Student: The target is a Streptomyces metalloprotease, or possibly one domain of it: MRIEIRRTGGFTGIERRAEVDTSGRPDAGDWHTLTEQAVATAPGTPPAGVPDGFRYQITVEDQGRSRTVYCADPRLTDEQRELITRVLKEGA

The starting antibody Fv, with VH and VL each numbered sequentially, is: VH: QVQLQQSGAELVRAGSSVKMSCKASGYNLKYVQMNWVKQRPGQGLEWIGYILFGSGSTSYNEKFKGKTTLTVDRSSSTAYMQLRSLTSEDAAVYFCARVYNEDSGGDNGPKDSWGQGTTLTVSS VL: DIQMTQTTSSLSASLGDRVTISCRASQDIIDDANWYQQKPDGTVKLLIYYTSNLNSGVPSRFSGSGSGTDYSLTISNLEHEDIATYFCQQIETTKTTFGGGTKLEIK

In silico complex, binder last:
């Protein structure tokens, strides 16, 4: 499973991109569970307008299927924030 | 290459207001976020806020809320900053700074553009 | 607010030197550190974004590194054009903050 985060907004407006590939990893199950929880309530279309804060696009690719969802500050769920933080910290 | 041209130096009396400008050229304004930054003599950089050309939405540092109003005019590609009730603490160089969002259609230039600065002097 | 601290306010070095400028955040900023150069004429430009990404047109003798709370800018093979003040910035929060700056001079 590949998880990509694209963050926009903030001072610079430069997109920050990171991704994690969980294939063959010992923690793949933990990643799978967190990712499912984070994307479960997020819409599949970008929000209208620009919120005050960061905006996130989460793309999950698993077994040839791809799903893209969107979320934004200040209305991130705990699972969305944790997934975003982990991918930005651990991803390439 | 994006160019940010700021309005000229201002000498304004304490208690008055001033409005300075930052004209953006060379880019699609839909994707422009314009930041404003203050630099007092001998001090560092302080973020004031930003405005989005696409929507007119603003975000302010709480320190500058009530002091500052940010606006845009899309027809002239110009962002404005108004400062009110000027005091000697407002004397500074003010920069506009834009960083180009990659979603704006693949700009290959530098990721940022800063204006040359507008010097504000406040007289008593 | 997240404070960015540059403990060295002024640094003197020779042409050809390798210099490192440090910046410490008051909390983990998850690699959301930028570095700016302000030339003596007041011109400001972005050098490094997200800790280690070199901005377009910036010479490769500039590099950035760090993680957590500790970040640094390194200039290898110092040149005369590198006389400037260098600022770090955190963008982990929308209320961005800058370091106090480190003035680099050539002796």
């Amino acid at each position: 499973m590949r998880i990509e985060i694209r963050r926009t907004g903030g001072f610079t407006g430069i997109e920050r991109r990171a991704e994690v590939d969980t294939s063959g990893r010992p923690d793949a199950g933990d990643w799978h569970t967190l990712t499912e929880q984070a994307v479960a309530t997020a819409p599949g279309t970008p929000p209208a307008g620009v919120p005050d804060g960061f905006r996130y696009q989460i793309t999950v690719e698993d077994q040839g299927r791809s799903r893209t969802v969107y979320c934004a500050d200040p209305r991130l769920t705990d699972e969305q924030r944790e997934l975003i933080t982990r991918v930005l910290k651990e991803g390439a | 290459q994006v160019q940010l041209q700021q309005s000229g130096a201002e000498l304004v009396r304490a208690g008055s207001s001033v409005k300075m400008s930052c004209k953006a050229s060379g880019y699609n304004l839909k994707y422009v976020q314009m930041n404003w930054v203050k630099q007092r003599p001998g001090q560092g950089l302080e973020w004031i806020g930003y405005i989005l050309f696409g929507s007119g939405s603003t975000s302010y540092n709480e320190k500058f809320k009530g002091k500052t109003t940010l606006t845009v005019d899309r027809s002239s590609s110009t962002a404005y900053m108004q400062l009110r009730s000027l005091t000697s603490e407002d004397a500074a160089v003010y920069f506009c700074a834009r960083v180009y969002n990659e979603d704006s259609g693949g700009d290959n230039g530098p990721k940022d553009s800063w204006g040359q600065g507008t010097t504000l002097t406040v007289s008593s | 607010d997240i404070q960015m601290t540059q403990t060295t306010s002024s640094l003197s070095a020779s042409l050809g030197d390798r210099v490192t400028i440090s910046c410490r955040a008051s909390q983990d900023i998850i690699d959301d550190a930028n570095w700016y150069q302000q030339k003596p004429d007041g011109t400001v430009k972005l050098l490094i974004y997200y800790t280690s990404n070199l901005n377009s047109g910036v010479p490769s003798r500039f590099s950035g590194s760090g993680s957590g709370t500790d970040y640094s800018l390194t200039i290898s093979n110092l040149e005369h054009e590198d006389i400037a003040t260098y600022f770090c910035q955190q963008i982990e929060t929308t209320k961005t903050t800058f370091g106090g700056g480190t003035k680099l001079e050539i002796k």

Tutor: All the structures and effects we discuss come from computation, not from experiment.

Student: Would Y to F at VH position 100, with E to L at VL position 92, strengthen the grip on the target?

Tutor: Yes, it is predicted to strengthen binding, and the pair becomes the baseline. In CDR-H3, Y100 has no steady contact, while F100 just brushes target T12 and G13. In CDR-L3, position 92 grazes target F54 before and after. Shedding a hydroxyl and a charge may suit these surroundings, but such faint contacts explain little, and neither mutation can take the credit alone.

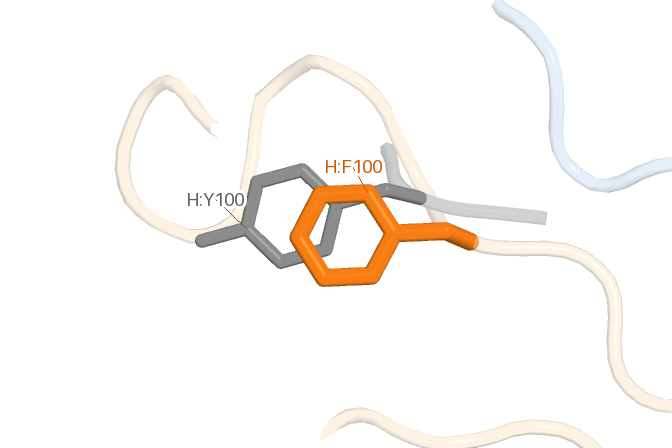
Y to F at VH position 100, with the old side chain gray and the new one orange; target residues, blue in these close-ups, are too distant to appear here. In every panel, a dashed line is a polar contact in that particular model; the text follows the consensus of the predictions, so the two can differ.

Student: My colleague thinks L to V at VH position 52, with D to N at VL position 31, binds more poorly than the baseline. Is that true?

Tutor: No, predicted binding is comparable, so the baseline stays. VH L52 in CDR-H2 has no stable contact, and valine only skims target P51. VL position 31 in CDR-L1 lightly meets target R16 with or without its charge. Both seem peripheral in this design.

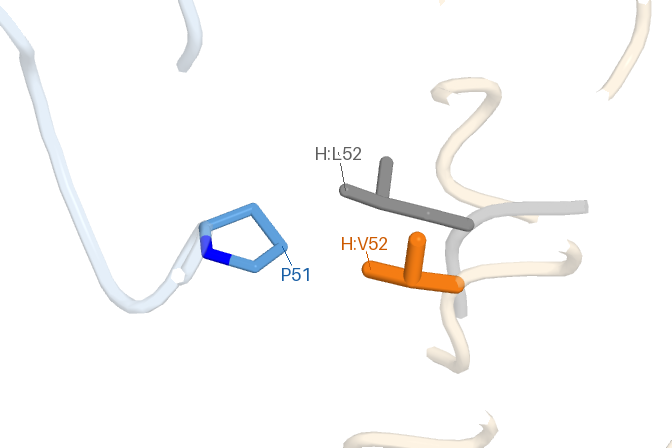
L to V at VH position 52, beside target P51.

Student: What's T to D at VL position 94 likely to do to binding?

Tutor: Likely diminish it, so it is dropped. T94 in CDR-L3 rests against target G53, whereas aspartate only grazes F54. VH V37 also loses touch with target F11. A small, uncharged side chain probably fits better against this loop, which already carries the acidic D52.

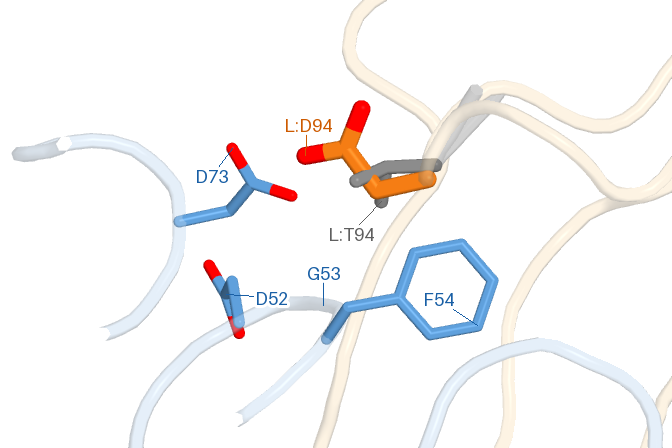
T to D at VL position 94, with target D52, G53, F54 and D73.

Student: After D to N at VL position 32 and Y to D at VL position 50, does the binder attach better?

Tutor: No, it is predicted to attach less well, and we keep the baseline. D32 in CDR-L1 forms salt bridges with target R7 and R16, which asparagine reduces to hydrogen bonds. Y50 in CDR-L2 hydrogen-bonds to the backbone of target I14 and lies against I14 and R16. Aspartate keeps only the R16 contact. Either the lost charge pairing or the lost ring could be responsible.

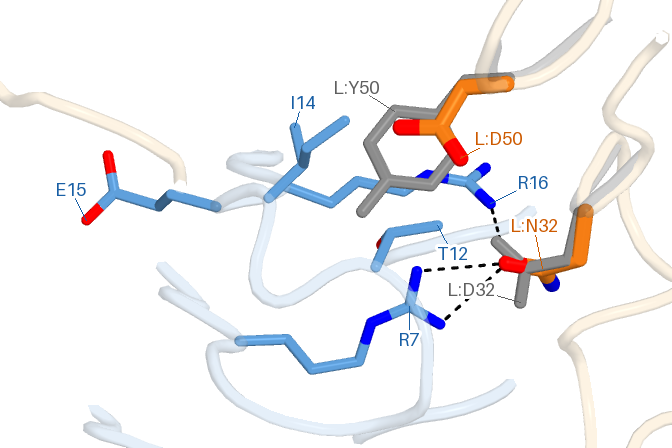
Y to D at VL position 50 and D to N at VL position 32, near target R7, I14 and R16.

Student: Does the variant with Q to H at VH position 33 and L to I at VL position 92 retain less affinity than the baseline?

Tutor: No, its predicted affinity is about the same, and it is not adopted. Q33 in CDR-H1 hydrogen-bonds to the backbone of target G10, while histidine finds no lasting partner. VL I92 still brushes target F54, and now R7 too. Elsewhere, VH S57, VH S59 and VL T94 gain contact with target P51, D52 and F54 respectively, perhaps offsetting the lost bond.

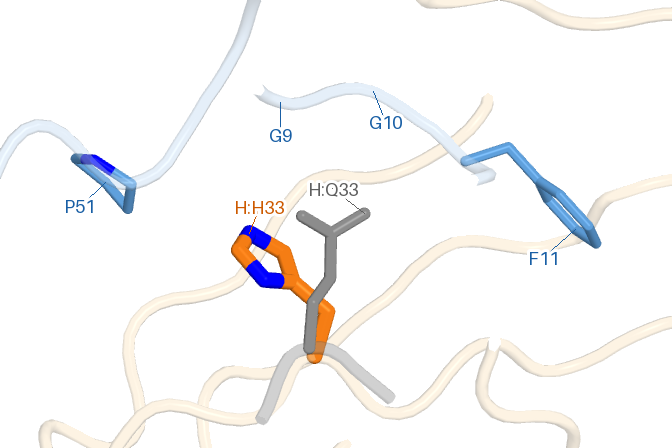
Q to H at VH position 33, near target G10, F11 and P51.

Student: Would V to R at VH position 99, with I to W at VL position 30, tighten the grip?

Tutor: No, the predicted grip is far weaker, and both are discarded. V99 in CDR-H3 sits against target T12 and I14. I30 in CDR-L1 makes a backbone hydrogen bond to target R16 and nestles against the helix at T85, L88 and K89. The variant has no reliable bound structure, so its contacts are unknown. Plausibly a long, charged arginine or a bulky tryptophan cannot fit where a compact hydrophobic residue does.

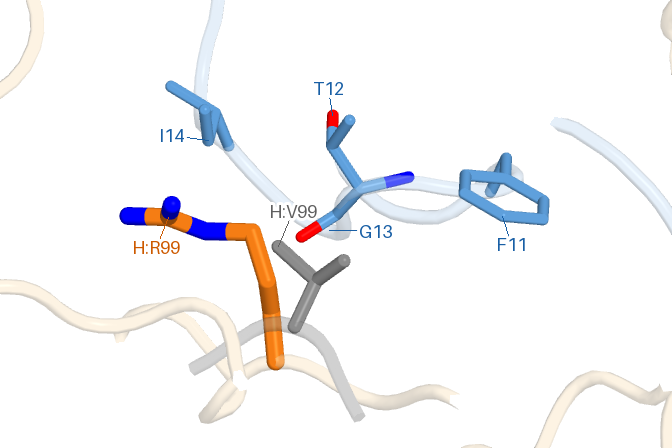
V to R at VH position 99, with target F11, T12, G13 and I14.

Student: Is my colleague right that D to T at VL position 32, with Y to P at VL position 50, binds more poorly?

Tutor: Yes, much more poorly in the prediction, so the baseline stands. No trustworthy arrangement of the complex emerges. Threonine cannot reproduce the salt bridges to target R7 and R16, and proline lacks tyrosine's reach toward I14 and may distort CDR-L2. This again suggests that at least one of these positions matters greatly.

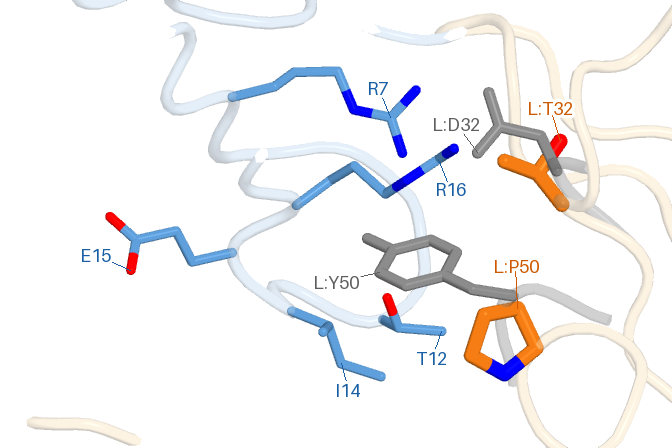
Y to P at VL position 50 and D to T at VL position 32, near target R7, I14 and R16.

Student: What are N to M at VH position 35 and T to Q at VL position 94 likely to do?

Tutor: Likely diminish binding sharply, and neither is kept. N35 in CDR-H1 both touches target F11 and hydrogen-bonds to its backbone, while VL T94 lies against target G53. The variant's placement is too uncertain to read contacts from. Methionine cannot supply asparagine's amide, and glutamine may be too long for its spot, but I cannot separate their effects.

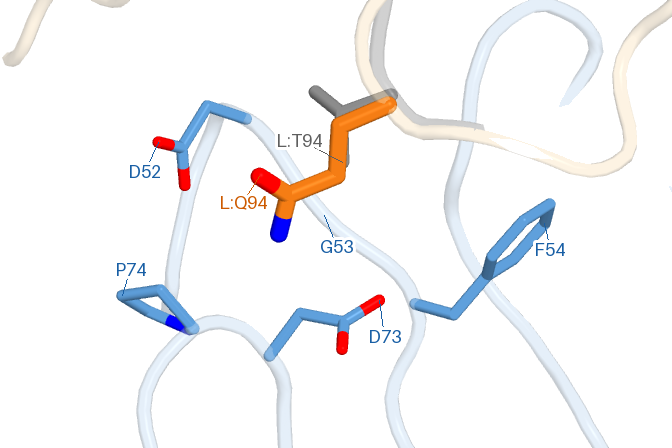
T to Q at VL position 94, near target D52, G53 and F54.

Student: With only N to F at VH position 35, does the binder attach better?

Tutor: No, it is predicted to attach far less well, so asparagine stays. F35 still touches target F11, but the backbone hydrogen bond disappears, as do the contacts of VH V37 and W114 with F11. New contacts from VL I91 to F11 and VL T94 to target D52 do not compensate. I infer that this pocket needs a small polar residue to anchor F11 while leaving room for its ring.

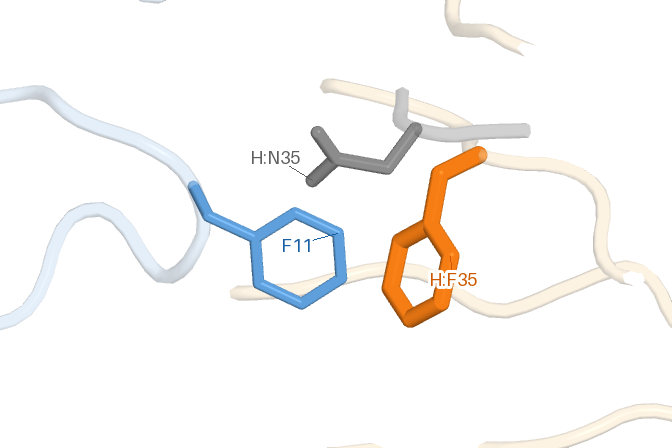
N to F at VH position 35, beside target F11.

Student: Does the variant with S to T at VH position 59 retain less affinity than the baseline?

Tutor: Yes, it is predicted to retain less, and it is set aside. In the baseline, S59 in CDR-H2 only skims target D52, whereas threonine hydrogen-bonds to it. The contacts don't explain the decline: an extra hydrogen bond is no guarantee of improvement.

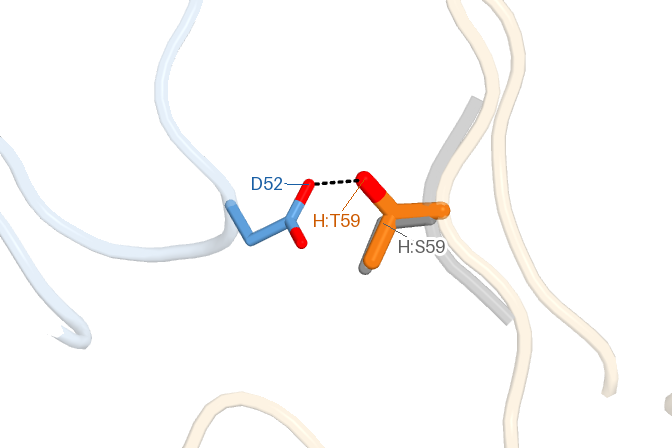
S to T at VH position 59, beside target D52.

Student: Would D to F at VH position 112 strengthen the grip?

Tutor: Yes, predicted binding strengthens, and this becomes the baseline. D112 in CDR-H3 makes no steady contact, but phenylalanine settles against target F11 and T12. This is the round's only mutation, so it earns the credit. It probably extends the hydrophobic wall around F11 while removing a charge poorly suited to that setting.

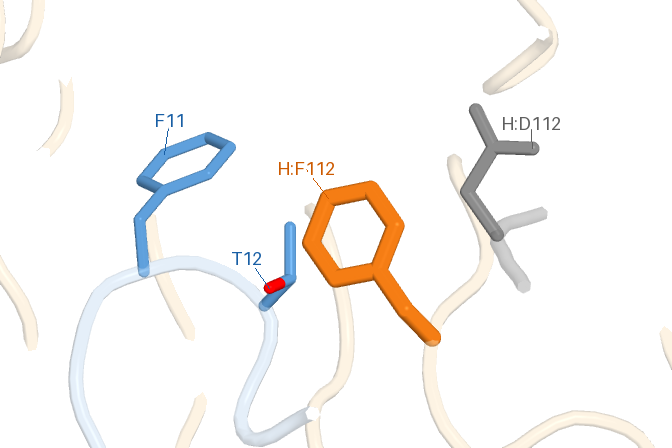
D to F at VH position 112, with target F11 and T12.

Student: My colleague expects G to P at VH position 105, with I to T at VL position 91, to bind more poorly. Do you agree?

Tutor: No, it is predicted to bind more strongly, and both join the baseline. VH position 105 has no steady target contact either way, though proline may stiffen CDR-H3. In CDR-L3, I91 presses against target F54, while threonine only brushes R7, F11 and F54. Meanwhile VH Y50 gains contact with target D52, and VL T94 with G53 and F54. The smaller residue may let that loop settle, but neither mutation is tested alone.

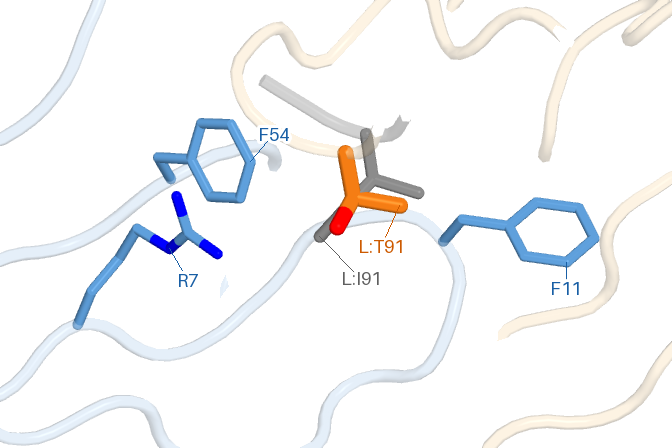
I to T at VL position 91, with target R7, F11 and F54.

Student: What are F to Y at VH position 112 and T to W at VL position 91 likely to do?

Tutor: Likely diminish binding greatly, so the baseline holds. Y112 keeps target T12 but loses F11. W91 turns light touches into fuller contact with target R7, T12, I14 and F54. VH V99 gains contact with target G13, and VL Y50 a hydrogen bond to R16. However, VH Y50, L52 and S57 lose interactions with target D52. The added bulk may shift the target, favoring one side of the interface at the other's expense.

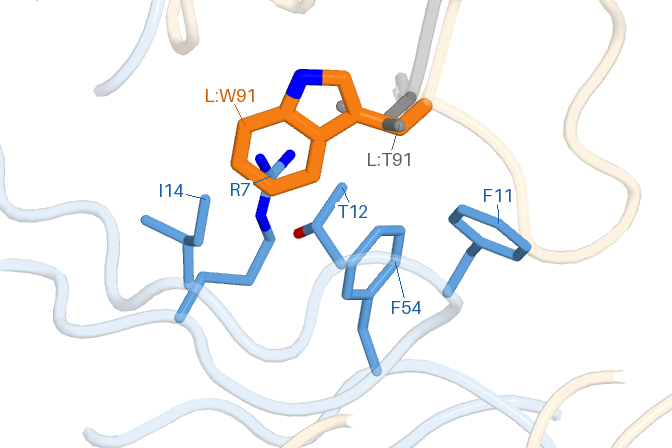
T to W at VL position 91, among target R7, F11, T12, I14 and F54.

Student: After F to W at VH position 112 and Y to L at VL position 50, does the binder attach better?

Tutor: No, the modelled attachment is weaker, and neither is carried forward. W112 preserves contact with target F11 and T12. VL L50 still meets target R16 but loses I14, including the backbone hydrogen bond. VH Y50 and S57 also lose their hydrogen bonds to target D52, and VH N101 leaves target V50. Losing the VL tyrosine is a plausible cause, though the larger tryptophan may contribute.

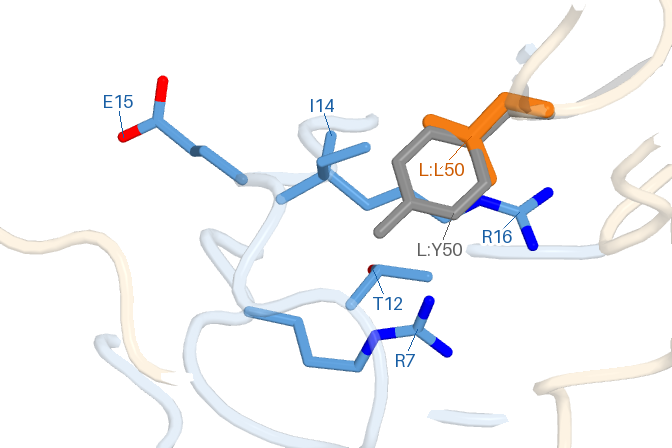
Y to L at VL position 50, near target I14, E15 and R16.

Student: Does the variant with F to M at VH position 112 and D to Y at VL position 32 retain less affinity?

Tutor: Yes, far less by prediction, so it is dropped. No dependable binding geometry is found. The pair removes both the ring against target F11 and T12 and the charge that pairs with R7 and R16. Every replacement of VL D32 has fared worse, which suggests that charge matters, although each comes with another mutation.

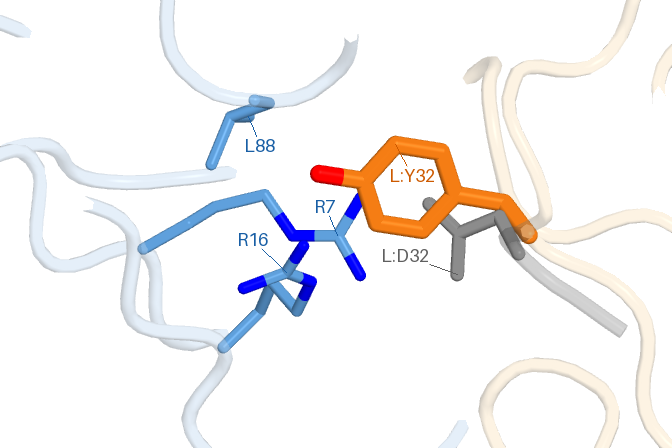
D to Y at VL position 32, with target R7, R16 and L88.

Student: Would N to D at VH position 101, with T to R at VL position 94, strengthen the grip?

Tutor: No, it is predicted to weaken it, leaving the baseline unchanged. In CDR-H3, position 101 trades contact with target V50 for a salt bridge to R55. VL R94 keeps target G53, loses F54 and forms a salt bridge with D52. VH S59 gains a hydrogen bond to D52, but VH Y50 gives up D52 and G53, bonding to the P51 backbone instead. The new charge pairs seem to displace a better network.

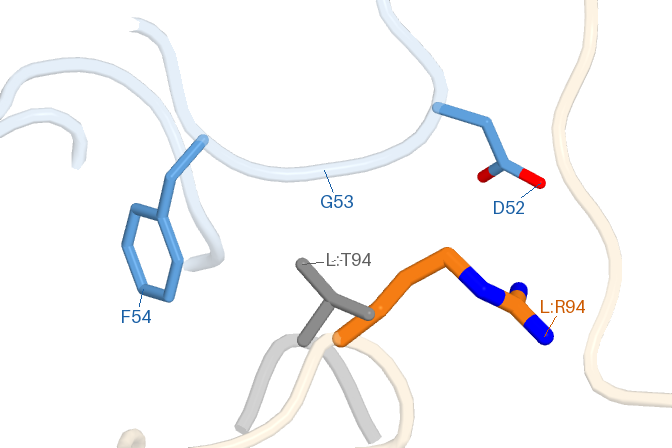
T to R at VL position 94, beside target D52, G53 and F54.

Student: Which design is best overall?

Tutor: The one carrying Y to F at position 100, G to P at position 105 and D to F at position 112 in VH, plus I to T at position 91 and E to L at position 92 in VL. It is predicted to bind far better than the start, with a confidently modelled interface: VH: QVQLQQSGAELVRAGSSVKMSCKASGYNLKYVQMNWVKQRPGQGLEWIGYILFGSGSTSYNEKFKGKTTLTVDRSSSTAYMQLRSLTSEDAAVYFCARVFNEDSPGDNGPKFSWGQGTTLTVSS VL: DIQMTQTTSSLSASLGDRVTISCRASQDIIDDANWYQQKPDGTVKLLIYYTSNLNSGVPSRFSGSGSGTDYSLTISNLEHEDIATYFCQQTLTTKTTFGGGTKLEIK

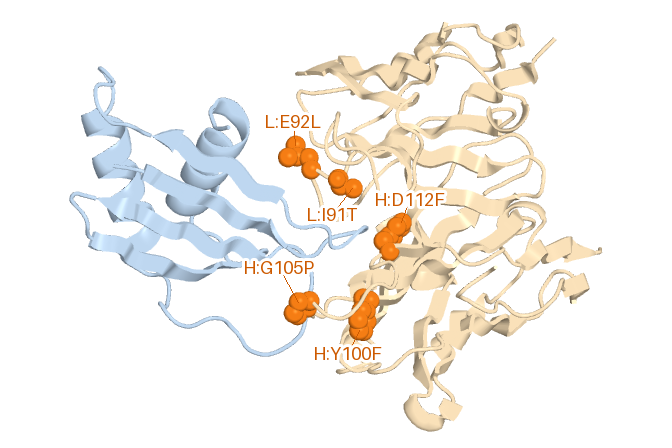
The whole final complex, target pale blue and binder pale orange, with side chains that differ from the start as orange spheres.

Student: So what does this target want from a binder?

Tutor: The predictions favor a largely hydrophobic pocket around target F11, lined by VH V37, W47, F112 and W114 and VL Q89, T96 and F98, with the small, polar VH N35 holding its backbone. They also favor an acid at VL 32 for target R7 and R16, tyrosine at VL 50 for I14, and compact hydrophobic residues at VH 99 and VL 30, though that evidence comes from paired mutations.

Around target D52 to F54, they favor the hydroxyl groups of VH Y50 and S57 and small, uncharged residues at VL 91 and 94. They disfavor large hydrophobic residues at VH 35, charge at VL 94, and added bulk or salt bridges that cost the existing contacts with F11 and D52.